# Fitting a minibinder to a bacterial DUF4242 protein

The surface this binder covers is one face of a helix and the loops beside it, a hydrophobic patch edged with charged and polar side chains. It belongs to a bacterial DUF4242 domain-containing protein.

Target sequence: MPKFLIEREIPGAGNLSTQELQAISQKSCSVLQSMGPQIQWVQSYVTGDKIYCVYIAPNEETIREHASQGGFPANRVSEIKSMIDPTTAE

The starting binder, 64 residues in three helices: SSESLKELMAFYAKNDSDYIYPLIQVLRERAKKNGKKVSELTPEEIQEAIEEFDRMMEEAMKQQ

This is the structural model for those sequences.
């Protein structure tokens, strides 16, 4: 199943408290539960004004529907074709 | 329904160039009402804020 990287412009994201991040996460999980098991949240990386999310889903339309239901921006959605790290150089 | 949420988001976006994701705005307003910082909210208070956000979304959909 394809994996996607979603870029979300959220001004001030890097200053969100643990509780604010918890609430965002709980809302995301609520939407995922309503959409069913074909969309899965893997991980997110929170930066100063942007959150980068990694999801497994059948297509970009499913990713954008999750964003729409949760009120999350989805400024750019890219399919992840491969992953590399230092072991790839070996 | 997903279009109604987008309209609510667009409304909040027009109020400030640094607008905050609306659930966060709900959390901050509820914390302020209770004389707390958001970092002091309990898990129950966070859940109550999420439920209020959900009701706001439902109401926005009815007003289309």
């Amino acid at each position: 199943m394809p994996k996607f990287l979603i870029e979300r412009e959220i001004p001030g994201a890097g200053n969100l408290s643990t509780q604010e991040l918890q609430a965002i996460s709980q809302k995301s999980c609520s939407v995922l539960q309503s959409m069913g098991p074909q969309i899965q949240w893997v991980q997110s990386y929170v930066t100063g004004d942007k959150i980068y999310c990694v999801y497994i889903a059948p297509n970009e339309e499913t990713i954008r529907e999750h964003a729409s239901q949760g009120g999350f921006p989805a400024n750019r959605v890219s399919e992840i074709k491969s992953m590399i790290d230092p072991t790839t150089a070996e | 329904s997903s279009e109604s949420l987008k309209e609510l988001m667009a409304f909040y976006a027009k109020n400030d160039s640094d607008y905050i994701y609306p659930l966060i705005q709900v959390l901050r307003e509820r914390a302020k009402k209770n004389g707390k910082k958001v970092s002091e909210l309990t898990p129950e208070e966070i859940q109550e804020a999420i439920e209020e956000f959900d009701r706001m979304m439902e109401e926005a959909m009815k007003q289309q």

Every structure and outcome here is computed, with no experiment behind it. All mutations are in the binder, and each mutant builds on the best design so far.

## Tyrosine 21 to glutamate, serine 39 to glycine

Binder Tyr21 lies against target Ile24, Gly71 and Phe72 and hydrogen-bonds to the Gly70 backbone. Binder Ser39 grazes target Gln19. In predicted binding, these mutations leave the binder about on par with the starting design, which stays.

Glu21 finds no steady partner, but the pose shifts, and binder Gly39 and Tyr19 form backbone hydrogen bonds to target Gln19 and Gly71, respectively. Gains and losses may cancel.

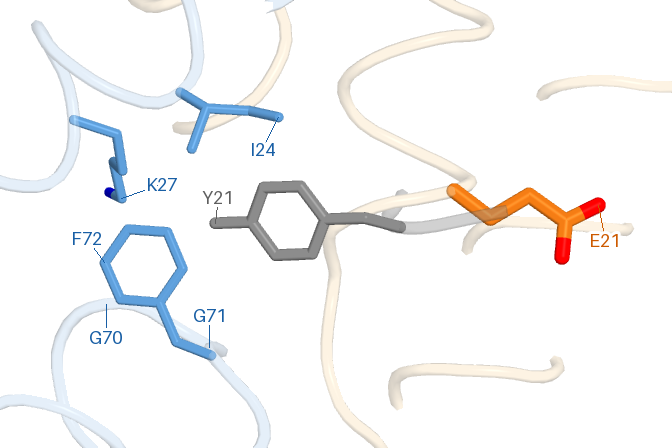
Tyrosine 21 (gray, old) to glutamate (orange, new), with target Ile24, Lys27 and Gly70 to Phe72 (blue). Dashes in these pictures mark polar contacts in a single prediction; the description keeps to bonds found in a majority of the models.

## Aspartate 18 to asparagine, serine 39 to glutamate

Asp18 only brushes target Pro11, as Ser39 does target Gln19. The predicted affinity conferred by this pair far exceeds that of the starting design, and both are kept.

In a shifted pose, Asn18 meets target Pro73, binder Ile20 reaches target Ile24, and binder Tyr19 bonds backbone to backbone with target Gly71, which binder Tyr21 releases. A neutral amide may be easier to bury than a charge, though neither mutation is tested alone.

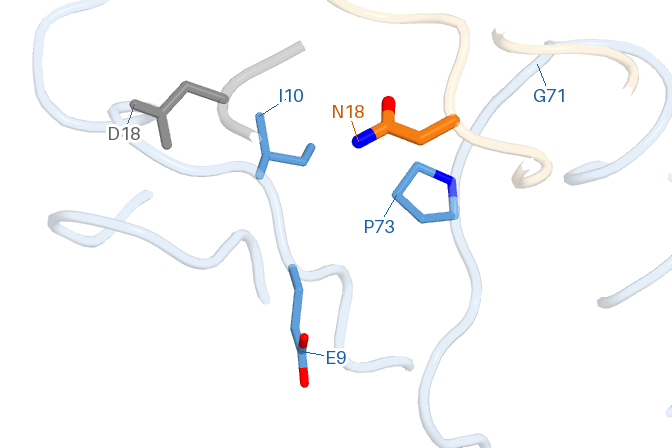
Aspartate 18 to asparagine near target Glu9 and Pro73, with the old binder laid onto the new pose.

## Isoleucine 24 to tyrosine, glutamate 39 to leucine

Binder Ile24, in helix 2, rests on target Glu20 and Ile24, while Glu39 skims target Ser17 and Gln19. This mutant's predicted affinity sinks far below that of the best design so far.

No reliable pose emerges. Tyrosine may be too bulky for the space against the target helix.

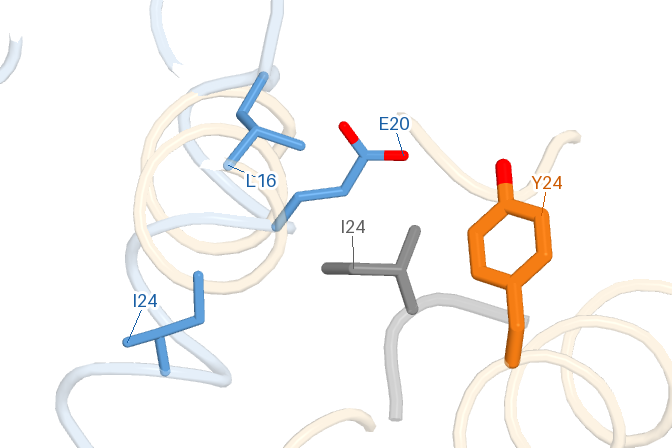
Isoleucine 24 to tyrosine, laid onto the earlier pose, with target Leu16, Glu20 and Ile24.

## Isoleucine 20 to valine, leucine 27 to histidine

In helix 2, Ile20 nestles among target Ile10, Ile24 and Phe72, and Leu27 covers target Glu20 and Ala23. In modelled binding, the mutant is far inferior to the best design so far.

Val20 keeps the same partners, while His27 retains only target Ala23. Looser packing by valine or a polar ring beside alanine could be responsible.

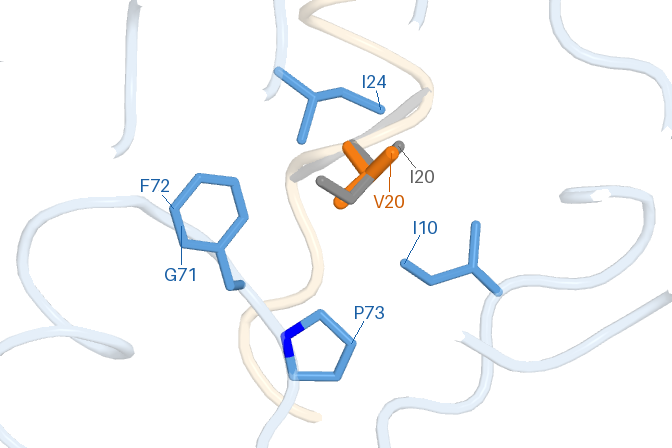
Isoleucine 20 to valine, with target Ile10, Ile24 and Phe72.

## Tyrosine 19 to leucine, leucine 27 to valine

Loop residue Tyr19 touches target Gly71 and bonds to its backbone, and Leu27 covers target Glu20 and Ala23. The computed affinity exceeds that of the best design so far, so both mutations carry forward.

Leu19 preserves both interactions, since a backbone bond needs no aromatic ring. Val27 hardly reaches the target, while binder Leu23 gains target Lys27. Smaller side chains may let the helix settle differently.

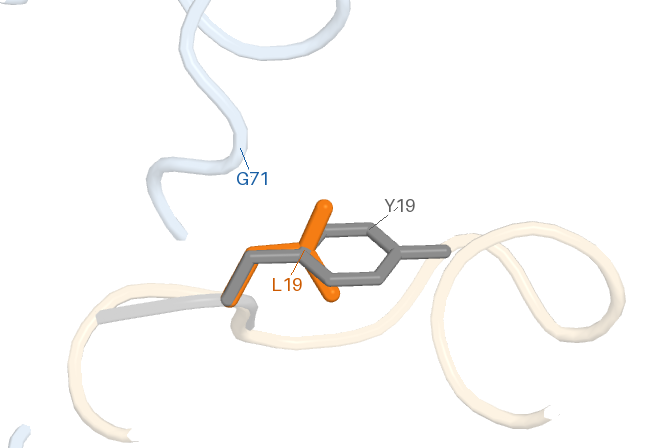
Tyrosine 19 to leucine, with target Gly71.

## Arginine 30 to lysine, isoleucines 46 and 50 to valine

Arg30 has no lasting target contact. In helix 3, Ile46 touches target Gln19, Gln22, Ala23 and Gln26, and Ile50 touches target Ala23, Gln26 and Lys27. Predicted affinity rises above that of the best design so far, and all three mutations are kept.

The valines retain these contacts, except that Val50 leaves target Gln26. Binder Leu23 moves onto target Ala23 and Ile24, and binder Ile24 gains target Leu16. Trimming helix 3 may help helix 2 seat itself.

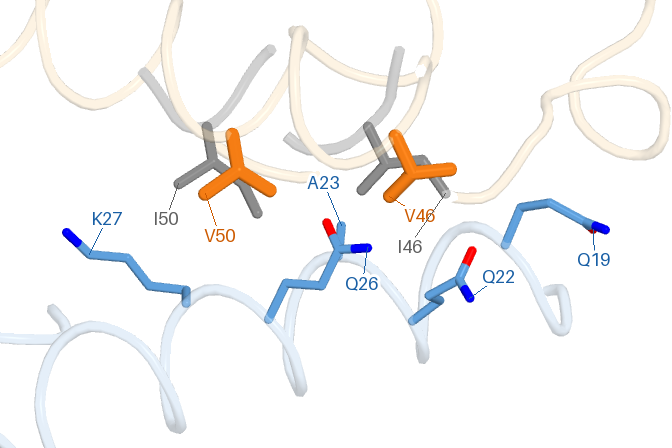
Isoleucines 46 and 50 to valine, with target Gln19, Gln22, Ala23, Gln26 and Lys27.

## Serine 17 to aspartate, methionine 61 to lysine

Binder Ser17 skims the target loop from Gly71 to Pro73, while Met61 makes no steady contact. In predicted binding, the mutant is superior to the best design so far and replaces it.

Neither new residue adds contacts, but binder Asn18 gains a hydrogen bond to the backbone of target Glu9. Aspartate may help position its neighbor.

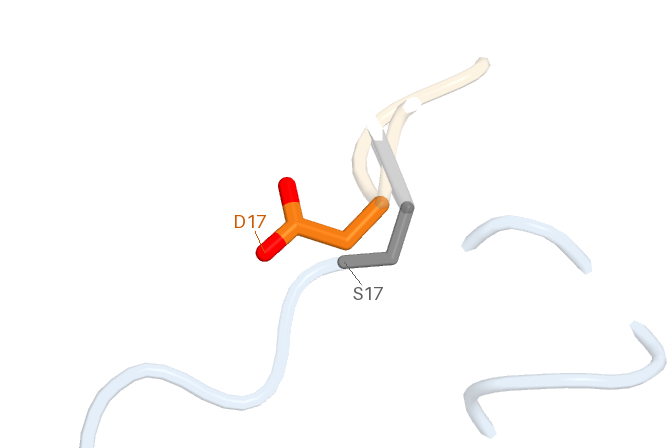
Serine 17 to aspartate, with no target residue close enough to draw.

## Methionine 9 to valine, tyrosine 21 to alanine

Neither Met9 nor Tyr21 now touches the target consistently. The expected affinity with these mutations trails that of the best design so far.

The replacements make no steady contact either, and Asn18 loses its bond to target Glu9. The original side chains may support the binder's own fold.

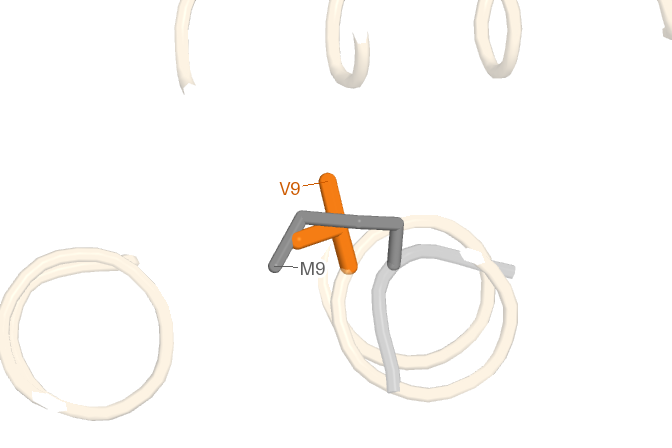
Methionine 9 to valine, with no target residue near enough to show.

## Leucine 23 to isoleucine, isoleucine 24 to alanine

Leu23 sits on target Ala23 and Ile24, and binder Ile24 on target Leu16, Glu20 and Ile24. Computed affinity falls far below that of the best design so far.

Ile23 adds target Lys27, but Ala24 reaches only target Glu20, and the bond to target Glu9 disappears. Alanine probably leaves a hydrophobic space unfilled.

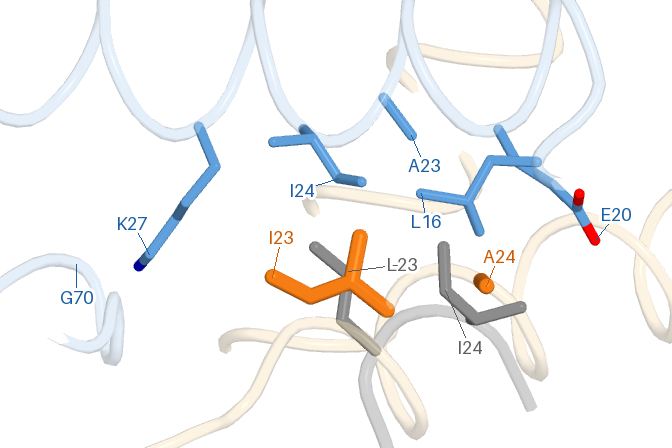
Leucine 23 to isoleucine and isoleucine 24 to alanine, with target Leu16, Glu20, Ala23 and Ile24.

## Isoleucine 20 to phenylalanine, proline 43 to tyrosine

Ile20 contacts target Ile10, Ile24 and Phe72. Pro43, in helix 3, touches target Gln22 and bonds through its backbone to target Gln26. In modelled binding, the mutant is far inferior to the best design so far.

Phe20 trades target Phe72 for Leu16 and a backbone bond to Gly71. Helix 3 loses several contacts with target Gln26. Either large ring could be pushing the interface out of alignment.

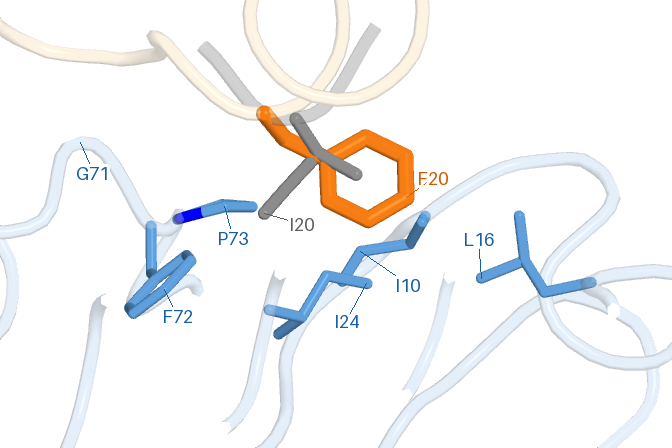
Isoleucine 20 to phenylalanine, with target Ile10, Leu16, Ile24 and Phe72.

## Lysine 6 to arginine, methionine 9 to valine, leucine 23 to methionine

Of these, only Leu23 steadily touches the target, at Ala23 and Ile24. The trio's predicted affinity trails that of the best design so far.

Met23 keeps both partners and adds target Lys27, so contacts do not explain the drop. Valine suits helices poorly, which may matter in both mutants carrying Val9.

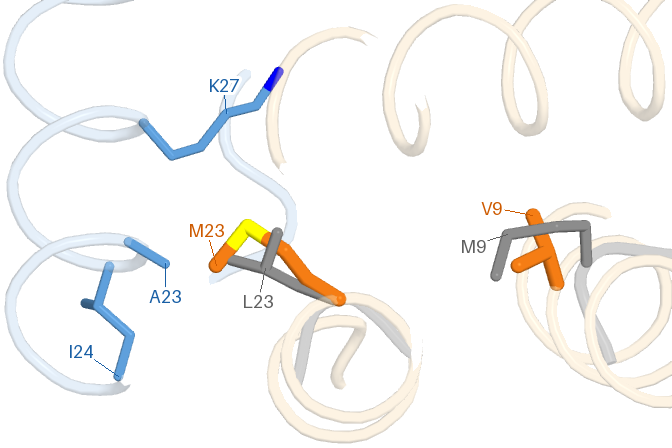
Leucine 23 to methionine and methionine 9 to valine, with target Ala23, Ile24 and Lys27.

## Isoleucine 24 to valine, valine 46 to methionine

Binder Ile24 meets target Leu16, Glu20 and Ile24, while Val46 sits among target Gln19, Gln22, Ala23 and Gln26. Expected affinity sinks far below that of the best design so far.

The mutant cannot be placed with confidence. Methionine may crowd the target helix, valine may underfill its site, or both.

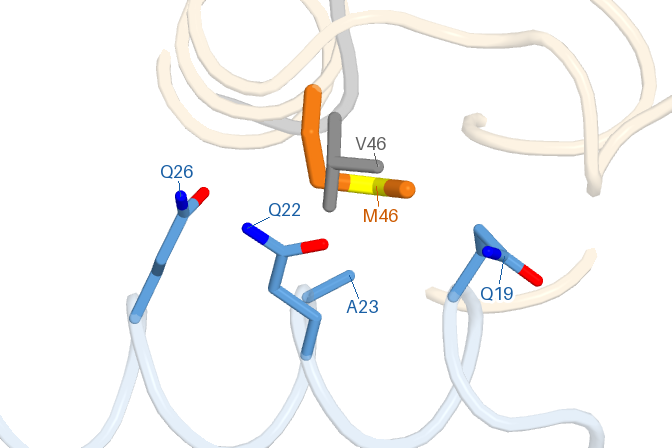
Valine 46 to methionine, with target Gln19, Gln22, Ala23 and Gln26.

## Alanine 13 to proline, glutamine 47 to arginine

Ala13 has no stable target contact, while Gln47 leans on target Gln26 and bonds to it through its own backbone. In predicted binding, the mutant is inferior to the best design so far.

Arg47 keeps the bond but loses the packing, and proline may distort helix 1. New contacts from binder Tyr21 to target Ile10, Pro11 and Leu16 apparently do not compensate.

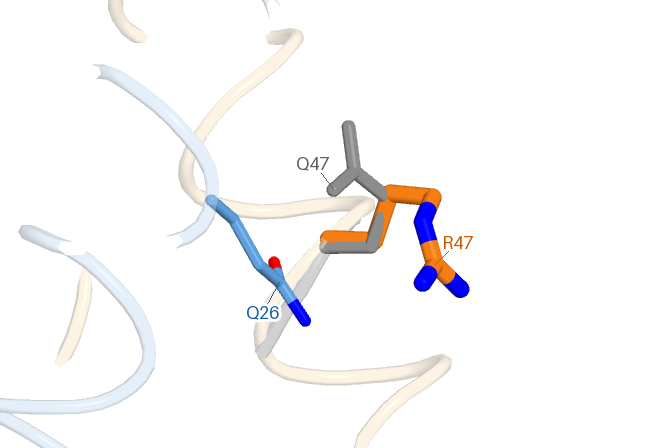
Glutamine 47 to arginine, with target Gln26.

## Valine 38 to alanine, glutamate 39 to arginine

In the loop before helix 3, Val38 touches target Glu20, and the Glu39 backbone now bonds to target Gln19. The mutant's computed affinity trails that of the best design so far.

Arg39 keeps the bond, but Ala38 only grazes the target. Lost packing or the reversed charge could explain the decline.

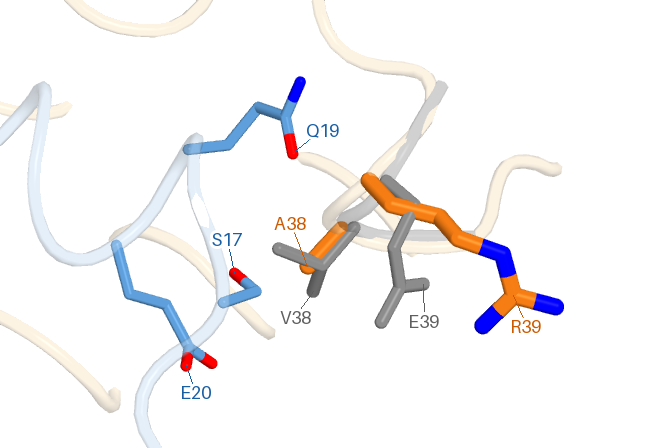
Valine 38 to alanine and glutamate 39 to arginine, with target Ser17, Gln19 and Glu20.

## Isoleucine 24 to lysine, leucine 41 to asparagine

Binder Ile24 covers target Leu16, Glu20 and Ile24, whereas loop residue Leu41 just brushes target Gln19. Predicted affinity drops far below that of the best design so far.

Asn41 stays peripheral, and Lys24 retains only target Glu20. Like alanine, the charged lysine loses both hydrophobic partners, which is the likely cost.

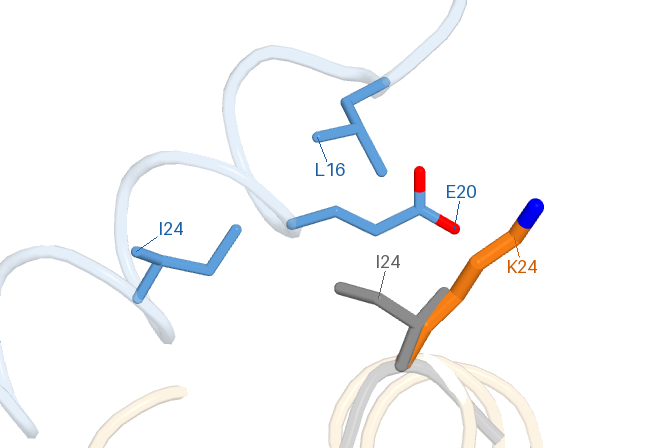
Isoleucine 24 to lysine, with target Leu16, Glu20 and Ile24.

## Isoleucine 20 to leucine, leucine 23 to phenylalanine, arginine 28 to glutamine

Ile20 and Leu23 together cover target Ile10, Ala23, Ile24 and Phe72, and Arg28 forms a salt bridge with target Glu20. In modelled binding, the mutant is far inferior to the best design so far.

There is no trustworthy pose to inspect. Neutral glutamine cannot form the salt bridge, and the reshaped hydrophobic side chains may fit poorly.

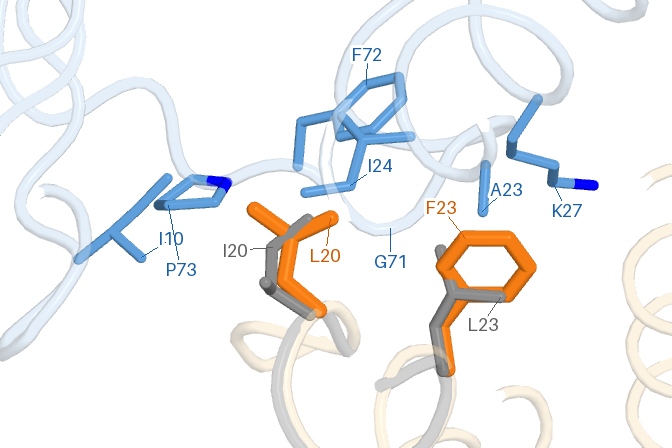
Isoleucine 20 to leucine and leucine 23 to phenylalanine, with target Ile10, Ala23, Ile24 and Phe72.

## Aspartate 17 to glutamate, glutamate 39 to serine

Asp17 skims target Gly71 to Pro73, and the Glu39 backbone bonds to target Gln19. The pair's expected affinity trails that of the best design so far.

Ser39 keeps its bond, but Asn18 loses the one to target Glu9. That fits the idea that aspartate helps shape the binder loop.

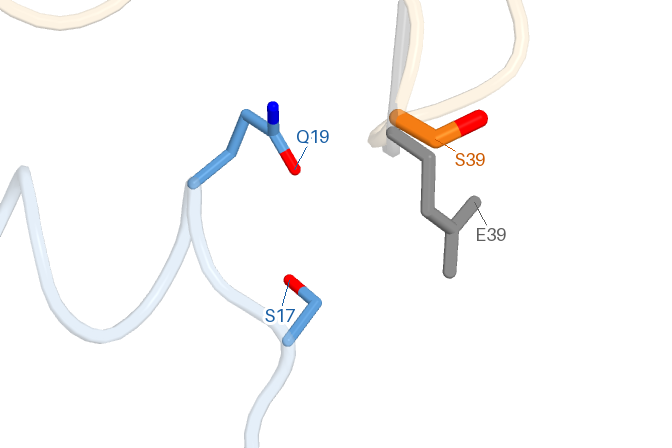
Glutamate 39 to serine, with target Ser17 and Gln19.

## Glutamate 39 to glycine, glutamine 47 to glutamate, valine 50 to isoleucine

Glu39 and Gln47 bond through their backbones to target Gln19 and Gln26, respectively, and Val50 touches target Ala23 and Lys27. Predicted affinity sinks below that of the best design so far.

Both bonds survive, but Ile50 swaps target Lys27 for Gln26, against which binder residues 46 and 47 no longer pack. The extra methyl group may crowd this spot.

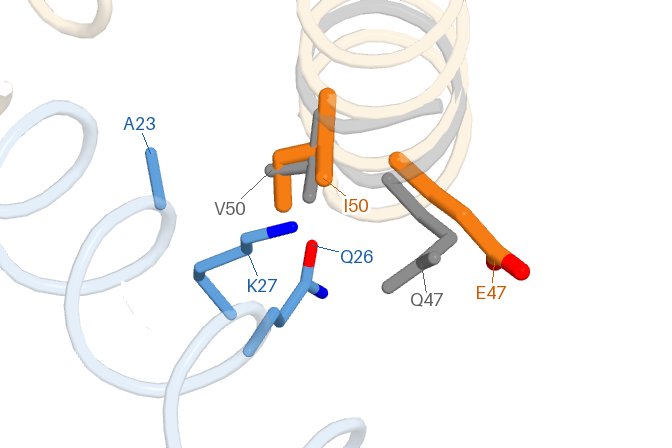
Valine 50 to isoleucine and glutamine 47 to glutamate, with target Ala23, Gln26 and Lys27.

## What this target wants from a binder

The best design overall is the mutant that adds serine 17 to aspartate and methionine 61 to lysine. It also inherits Asn18, Leu19, Val27, Lys30, Glu39, Val46 and Val50. Its interface is confidently modelled, and it is predicted to bind far better than the start.

Final sequence: SSESLKELMAFYAKNDDNLIYPLIQVVREKAKKNGKKVEELTPEEVQEAVEEFDRMMEEAKKQQ

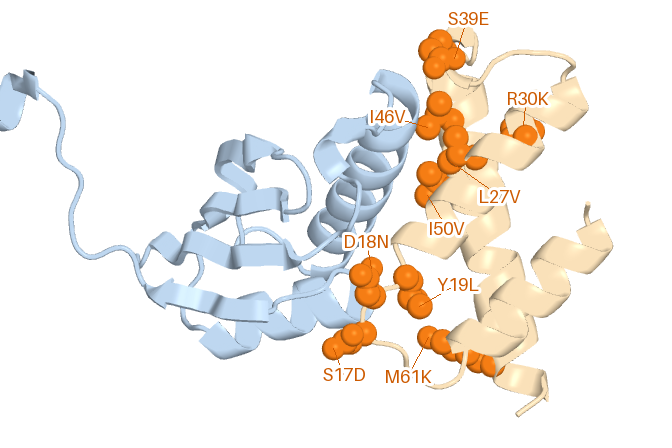
The final complex, with the target pale blue, the binder pale orange and the changed side chains as orange spheres.

The predictions favor a center of medium-sized aliphatic side chains: binder Ile20, Leu23 and Ile24 over target Ile10, Leu16, Ala23, Ile24 and Phe72. Beside them, compact valines at binder positions 46 and 50 fit around target Ala23.

At the rim, they favor salt bridges from binder Arg28 to target Glu20 and from binder Asp54 to target Lys27, with binder Val38 also resting on that glutamate. Binder Asn18, preferably next to Asp17, bonds to the backbone of target Glu9. The binder's backbone holds target Gly71 from position 19, Gln19 from 39, and Gln26 from 43 and 47.

The predictions disfavor mutants that replace either central isoleucine, add bulk along the contact face of helix 3, or put valine or proline into helix 1. Because the mutations always come in groups, each single-residue preference remains an inference.